Q: The target is a Bacillus core-binding (CB) domain-containing protein: MDFKTWLKNEGKREQTIQVYVRSVRQFMEWLQISHERNWNPNEISAKVIHEWIHHMQTIEKVAKPTINKRIASLKVYWSYLIEQRIAIYDPTKKIKIKRISRLEDTPRWLNDMEQVKLLNLIRREENEWKRKRNMAMVRLMLQAGLRISEVVNLEI

The starting antibody Fv, numbered sequentially along each chain, is: VH: QVQLVQSGAEVKKPGASVKVSCKASGYIFEPLIIHWVRQAPGQGLEWVGWINLDYNNTFYAQKFRGRVTMTRDTSISTAYMELSRLRSDDTAVYYCARYVPPEPGGGGWLGPWGRGTLVTVSS VL: QAVLTQPPSVSGAPGQRVTISCTGSSSNTVNFKYIHWYQQLPGTAPKLLIYENNKRPSGVPDRFSGSKSGTSASLAITGLQAEDEADYYCQSFGTNLLITVFGGGTQLTVL

A: Every structure here is predicted, and every binding outcome is computed from those structures rather than measured.

Q: True or false: changing VH Glu30 to Tyr, in CDR-H1, is predicted to loosen binding.

A: False; predicted binding is far tighter. Glu30 forms a salt bridge with target Lys94, whereas tyrosine lies against target Tyr89, Asp90, Lys93 and Lys94 and hydrogen-bonds to the Asp90 backbone. Nearby, VH Asn57 gains a hydrogen bond to the target's Ile88 backbone, and VH Tyr55 loses one to Asp90. The ring's broader contact probably outweighs the lost charge pair. This mutant becomes the running best.

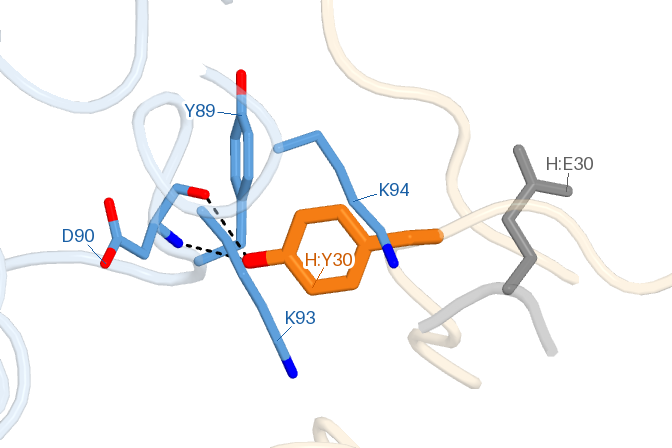
VH Glu30 to Tyr, with the old binder laid onto the new pose, the old side chain gray, the new one orange, and target Tyr89, Asp90, Lys93 and Lys94 blue. These views use one predicted model apiece and draw its polar contacts as dashes; the text counts only contacts that most of the models share.

Q: Does VH Gly106 to Asn, in CDR-H3, give tighter predicted binding than the running best?

A: No, much looser. Glycine only grazes target Asn42 and Glu43, and asparagine grazes just Glu43. VH Tyr55 gains contacts with target Asp90 and Lys93, while VH Asn57 loses its bond to target Ile88. These shifts hardly explain so large a drop; the loop may need glycine's flexibility.

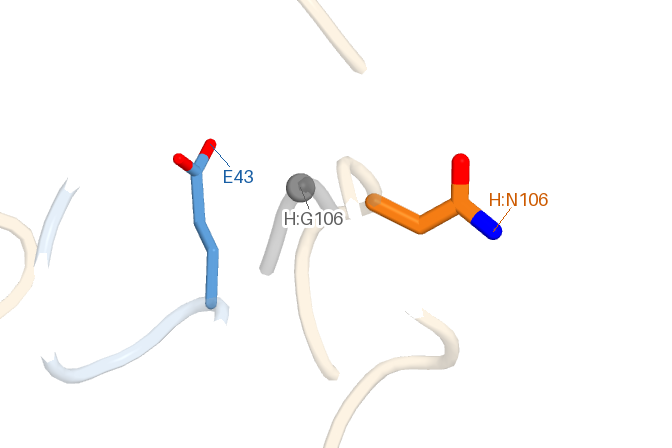
VH Gly106 to Asn, beside target Glu43.

Q: Does VH Asn57 to Lys, in CDR-H2, weaken or strengthen the modelled association?

A: It weakens it greatly. Asparagine hydrogen-bonds to the backbone of target Ala87 and Ile88. The mutant cannot be placed reliably, so its contacts are unknown, but a long, charged side chain is probably a poor replacement for that short amide.

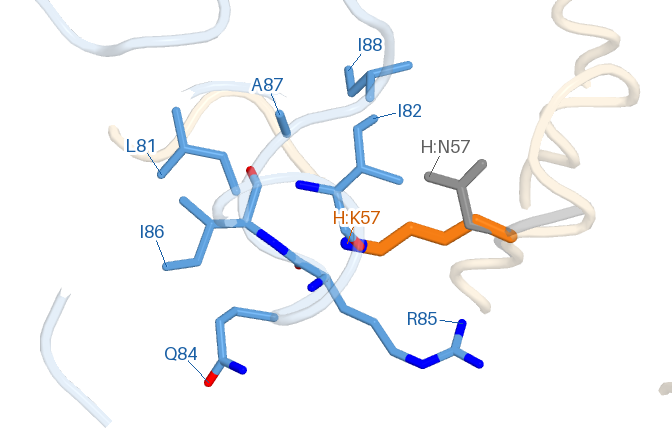
VH Asn57 to Lys, laid onto the earlier pose, near target Arg85, Ile86, Ala87 and Ile88.

Q: True or false: VH Tyr30 to Trp lowers predicted affinity relative to the running best.

A: True, by a wide margin. Tyrosine fits against target Tyr89, Asp90, Lys93 and Lys94, while tryptophan yields no trustworthy arrangement of the complex. Its larger ring may not fit, and it lacks the hydroxyl that can bond to the Asp90 backbone.

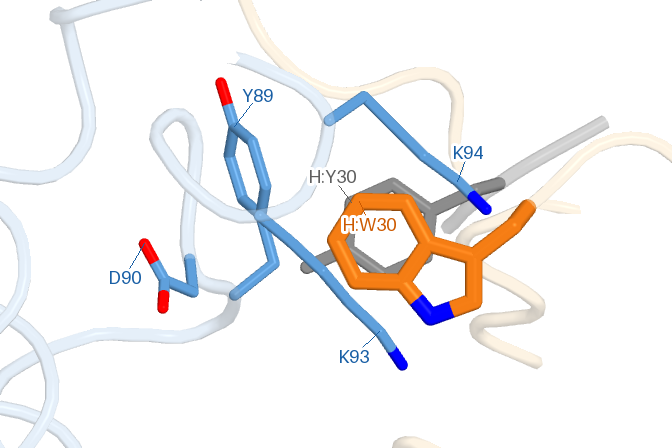
VH Tyr30 to Trp, laid onto the earlier pose, with target Tyr89, Asp90, Lys93 and Lys94.

Q: Is the VH Pro104 to Asp mutant, in CDR-H3, expected to bind more tightly?

A: Yes, more tightly. Proline merely brushes target Glu43 and Val48, whereas aspartate makes a salt bridge with target Lys47. VL Lys33 also picks up a salt bridge with Glu43. Better charge pairing is the likely reason, and the substitution joins the running best.

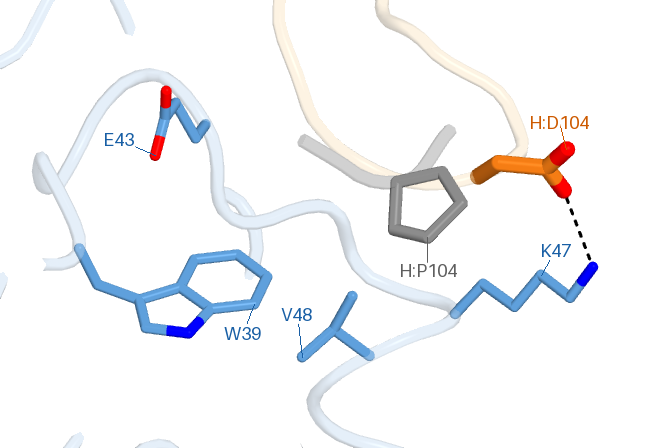
VH Pro104 to Asp, among target Trp39, Glu43, Lys47 and Val48.

Q: Does VH Ile33 to Phe, in CDR-H1, weaken or strengthen predicted binding?

A: It weakens it sharply. Isoleucine rests against target Ile88 and Tyr89. With phenylalanine the binding geometry is uncertain, possibly because a rigid ring is too bulky for this hydrophobic spot.

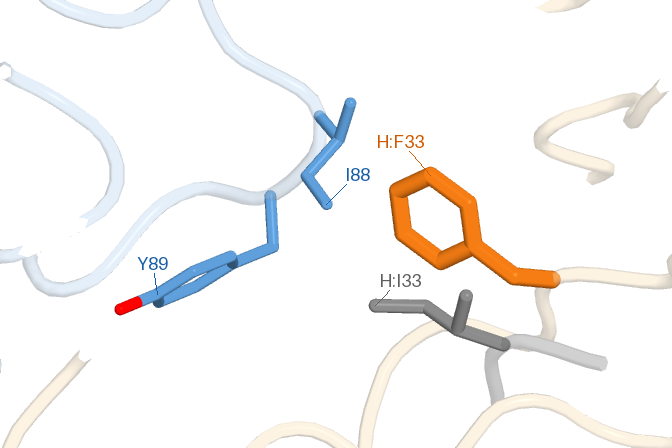
VH Ile33 to Phe, with target Ile88 and Tyr89.

Q: True or false: VH Pro101 to Leu, in CDR-H3, loosens modelled binding.

A: False; it tightens it. Both residues contact target Tyr89, but their surroundings change. VH Glu103 now meets target Lys47, the VH Gly105 backbone hydrogen-bonds to target Ser45, and VL Tyr34 replaces VL Asn31 in bonding to target Glu43. VH Tyr30 loses its packing against Tyr89. Removing proline's constraint may let the loop settle better. This mutant is the new running best.

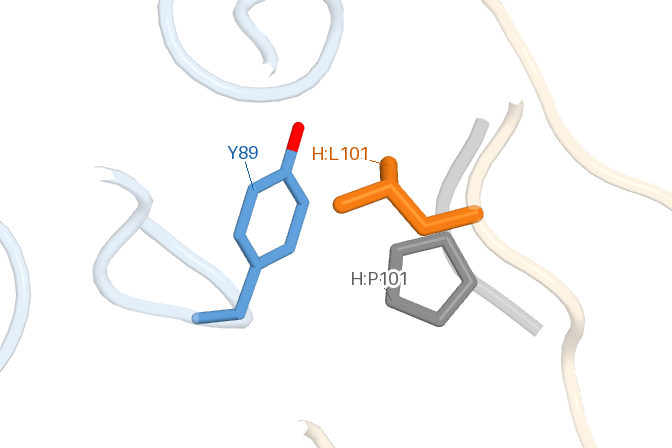
VH Pro101 to Leu, next to target Tyr89.

Q: Does VH Gly105 to Thr, in the same loop, raise predicted affinity?

A: No, it lowers it. Glycine's backbone bond to target Ser45 gives way to threonine packing against target Trp39. VH Asp104 picks up a bond to Ser45, but VH Ile33, Glu103 and Gly106 lose contacts with target Tyr89, Lys47 and Glu43, respectively. Making room for a side chain seems to disturb the loop.

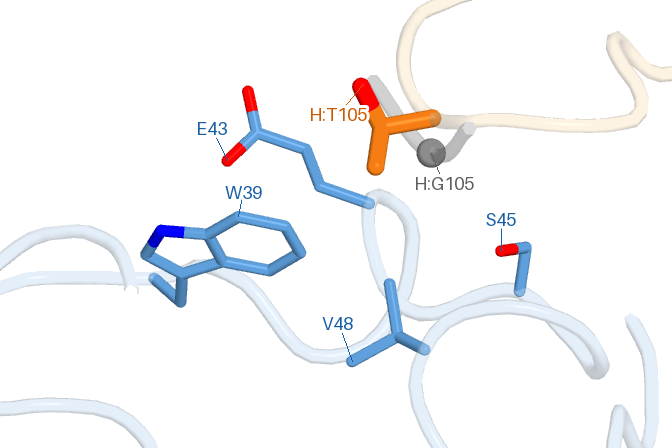
VH Gly105 to Thr, with target Trp39, Glu43, Ser45 and Val48.

Q: With VH Leu101 and Asp104 now present, does VH Gly106 to Asn weaken or strengthen the computed association?

A: It again weakens it greatly. Here glycine shares a backbone-to-backbone hydrogen bond with target Glu43, while asparagine finds no lasting contact. VL Tyr34 also lets go of Glu43, and VH Gly105 of target Ser45. A loss in both backgrounds suggests that the loop's shape depends on this glycine.

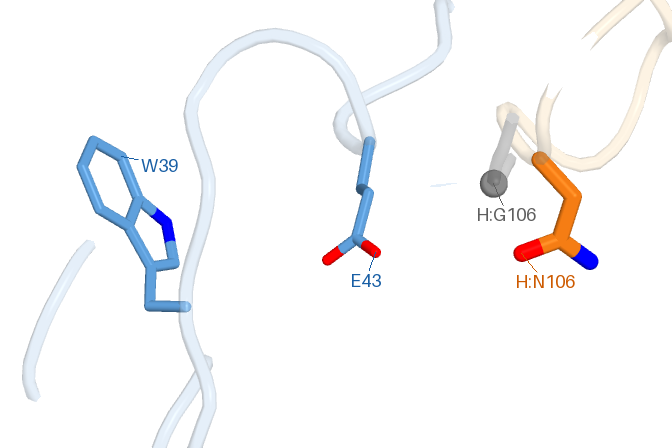
VH Gly106 to Asn, near target Trp39 and Glu43.

Q: True or false: VL Lys33 to Ser, in CDR-L1, reduces predicted affinity.

A: False; it is roughly equal. Lysine forms a salt bridge with target Glu43 but also sits near the positive target Arg37. Serine makes no consistent contact, so losing an attraction and a repulsion together may cancel out. The running best keeps lysine.

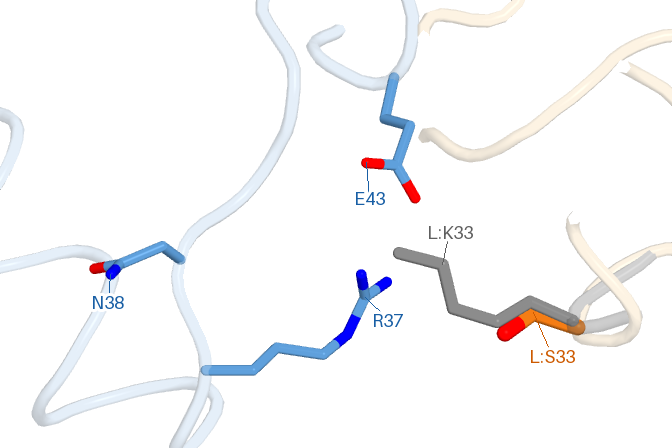
VL Lys33 to Ser, with target Arg37, Asn38 and Glu43.

Q: Does VL Leu98 to Gly, in CDR-L3, tighten modelled binding?

A: No, it loosens it severely. Leucine presses against target Ile88, which glycine scarcely reaches. The binder shifts, and VH Ile33, Asn57 and Asp104 lose interactions with target Tyr89, Ile88 and Lys47, respectively. Leucine's hydrophobic bulk appears to help seat the whole Fv.

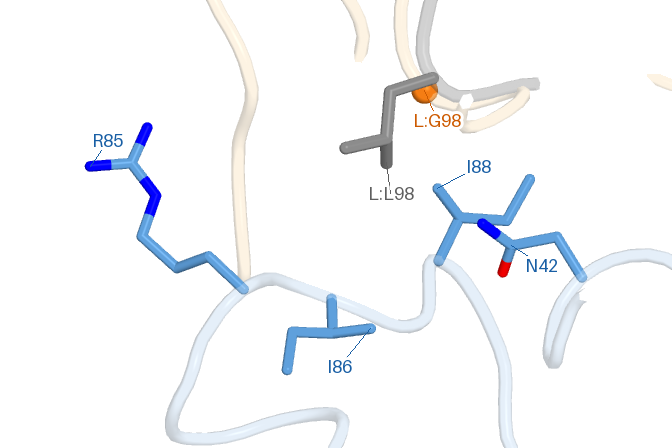
VL Leu98 to Gly, with target Asn42, Arg85, Ile86 and Ile88.

Q: Does VL Asn96 to Lys, also in CDR-L3, weaken or strengthen the predicted association?

A: It weakens it greatly, although both residues bond to target Asn42 through their backbone. VL Asn31 and Thr95 gain hydrogen bonds to target Glu43 and Asn40, while VH Ile33, Glu103 and Gly105 lose contacts with target Tyr89, Lys47 and Ser45. The VL gains may come at VH's expense, though the local contact does not show why.

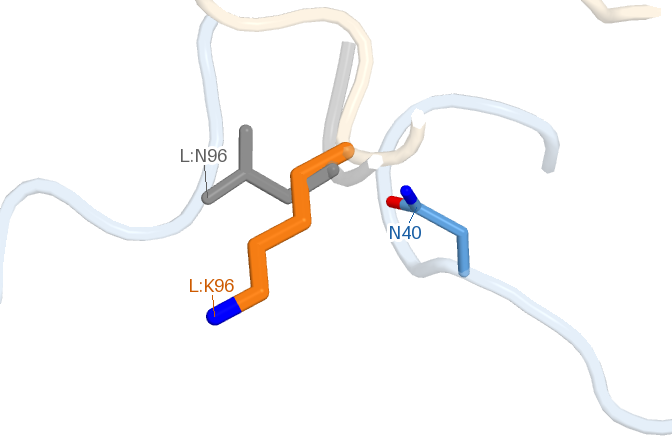
VL Asn96 to Lys, beside target Asn40.

Q: True or false: the VH Gly105 to Lys mutant is expected to bind less tightly than the running best.

A: True, less tightly. The backbone bond to target Ser45 disappears, and lysine only skims target Glu43. VL Lys33 is no longer close to target Arg37, but that relief apparently does not compensate. As with threonine, a side chain here seems to spoil the backbone's placement.

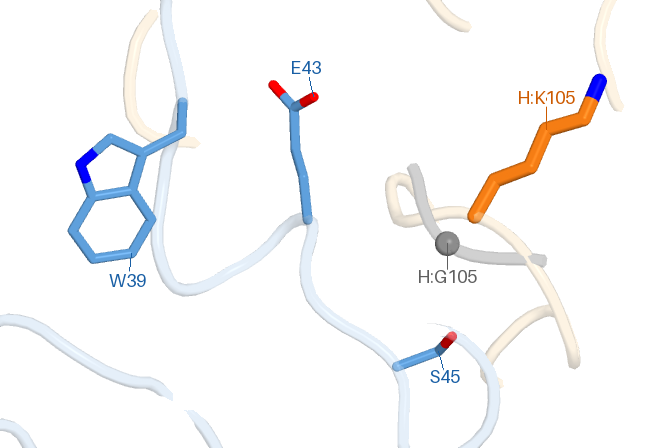
VH Gly105 to Lys, with target Trp39, Glu43 and Ser45.

Q: Does VH Thr58 to Val, in CDR-H2, give tighter computed binding?

A: No, about the same. Both hydrogen-bond to target Arg85 through the backbone, which probably explains why exchanging a hydroxyl for a methyl matters little. Threonine stays.

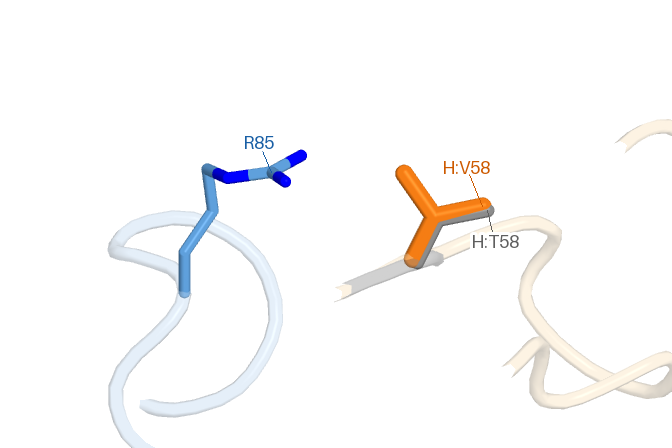
VH Thr58 to Val, next to target Arg85.

Q: Does VL Lys33 to Leu weaken or strengthen predicted binding?

A: It does neither. Leucine gives up the salt bridge with target Glu43, but it lies against target Arg37 without lysine's repulsion. The trade appears even, and the running best is unchanged.

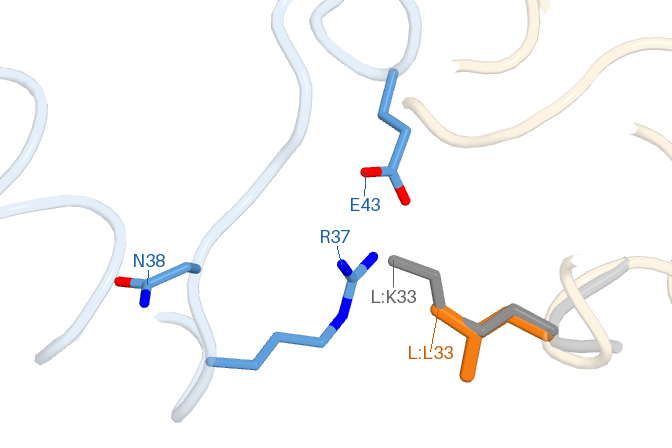
VL Lys33 to Leu, with target Arg37, Asn38 and Glu43.

Q: Which design ranks best overall?

A: The one combining VH Glu30 to Tyr, Pro101 to Leu and Pro104 to Asp, which is predicted to bind far more tightly than the start: VH: QVQLVQSGAEVKKPGASVKVSCKASGYIFYPLIIHWVRQAPGQGLEWVGWINLDYNNTFYAQKFRGRVTMTRDTSISTAYMELSRLRSDDTAVYYCARYVLPEDGGGGWLGPWGRGTLVTVSS VL: QAVLTQPPSVSGAPGQRVTISCTGSSSNTVNFKYIHWYQQLPGTAPKLLIYENNKRPSGVPDRFSGSKSGTSASLAITGLQAEDEADYYCQSFGTNLLITVFGGGTQLTVL

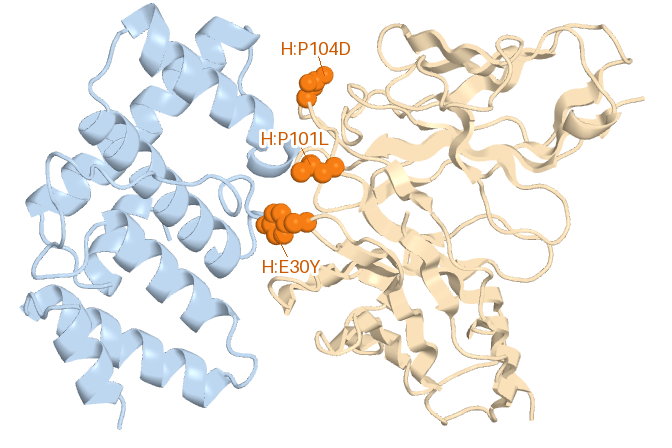
The final complex, with the target pale blue, the binder pale orange, and VH Tyr30, Leu101 and Asp104 as orange spheres.

Q: What does this target want from a binder?

A: The predictions favor closely fitted hydrophobic side chains around target Ile88 and Tyr89, supplied by VH Ile33, Trp50 and Leu101 and VL Leu98. Alongside them, the short amides of VH Asn52 and Asn57 bond to the target's backbone, and VH Tyr30 combines packing with a hydrogen bond at target Asp90, Lys93 and Lys94.

In CDR-H3, they favor aspartate at VH 104, facing target Lys47, and glycines at VH 105 and 106, whose backbones reach target Ser45 and Glu43. VL 33 tolerates serine or leucine, and VH 58 tolerates valine.

They argue against bulkier rings at VH 30 and 33, lysine in place of VH Asn57 or VL Asn96, adding side chains at VH 105 or 106, and stripping the side chain from VL Leu98.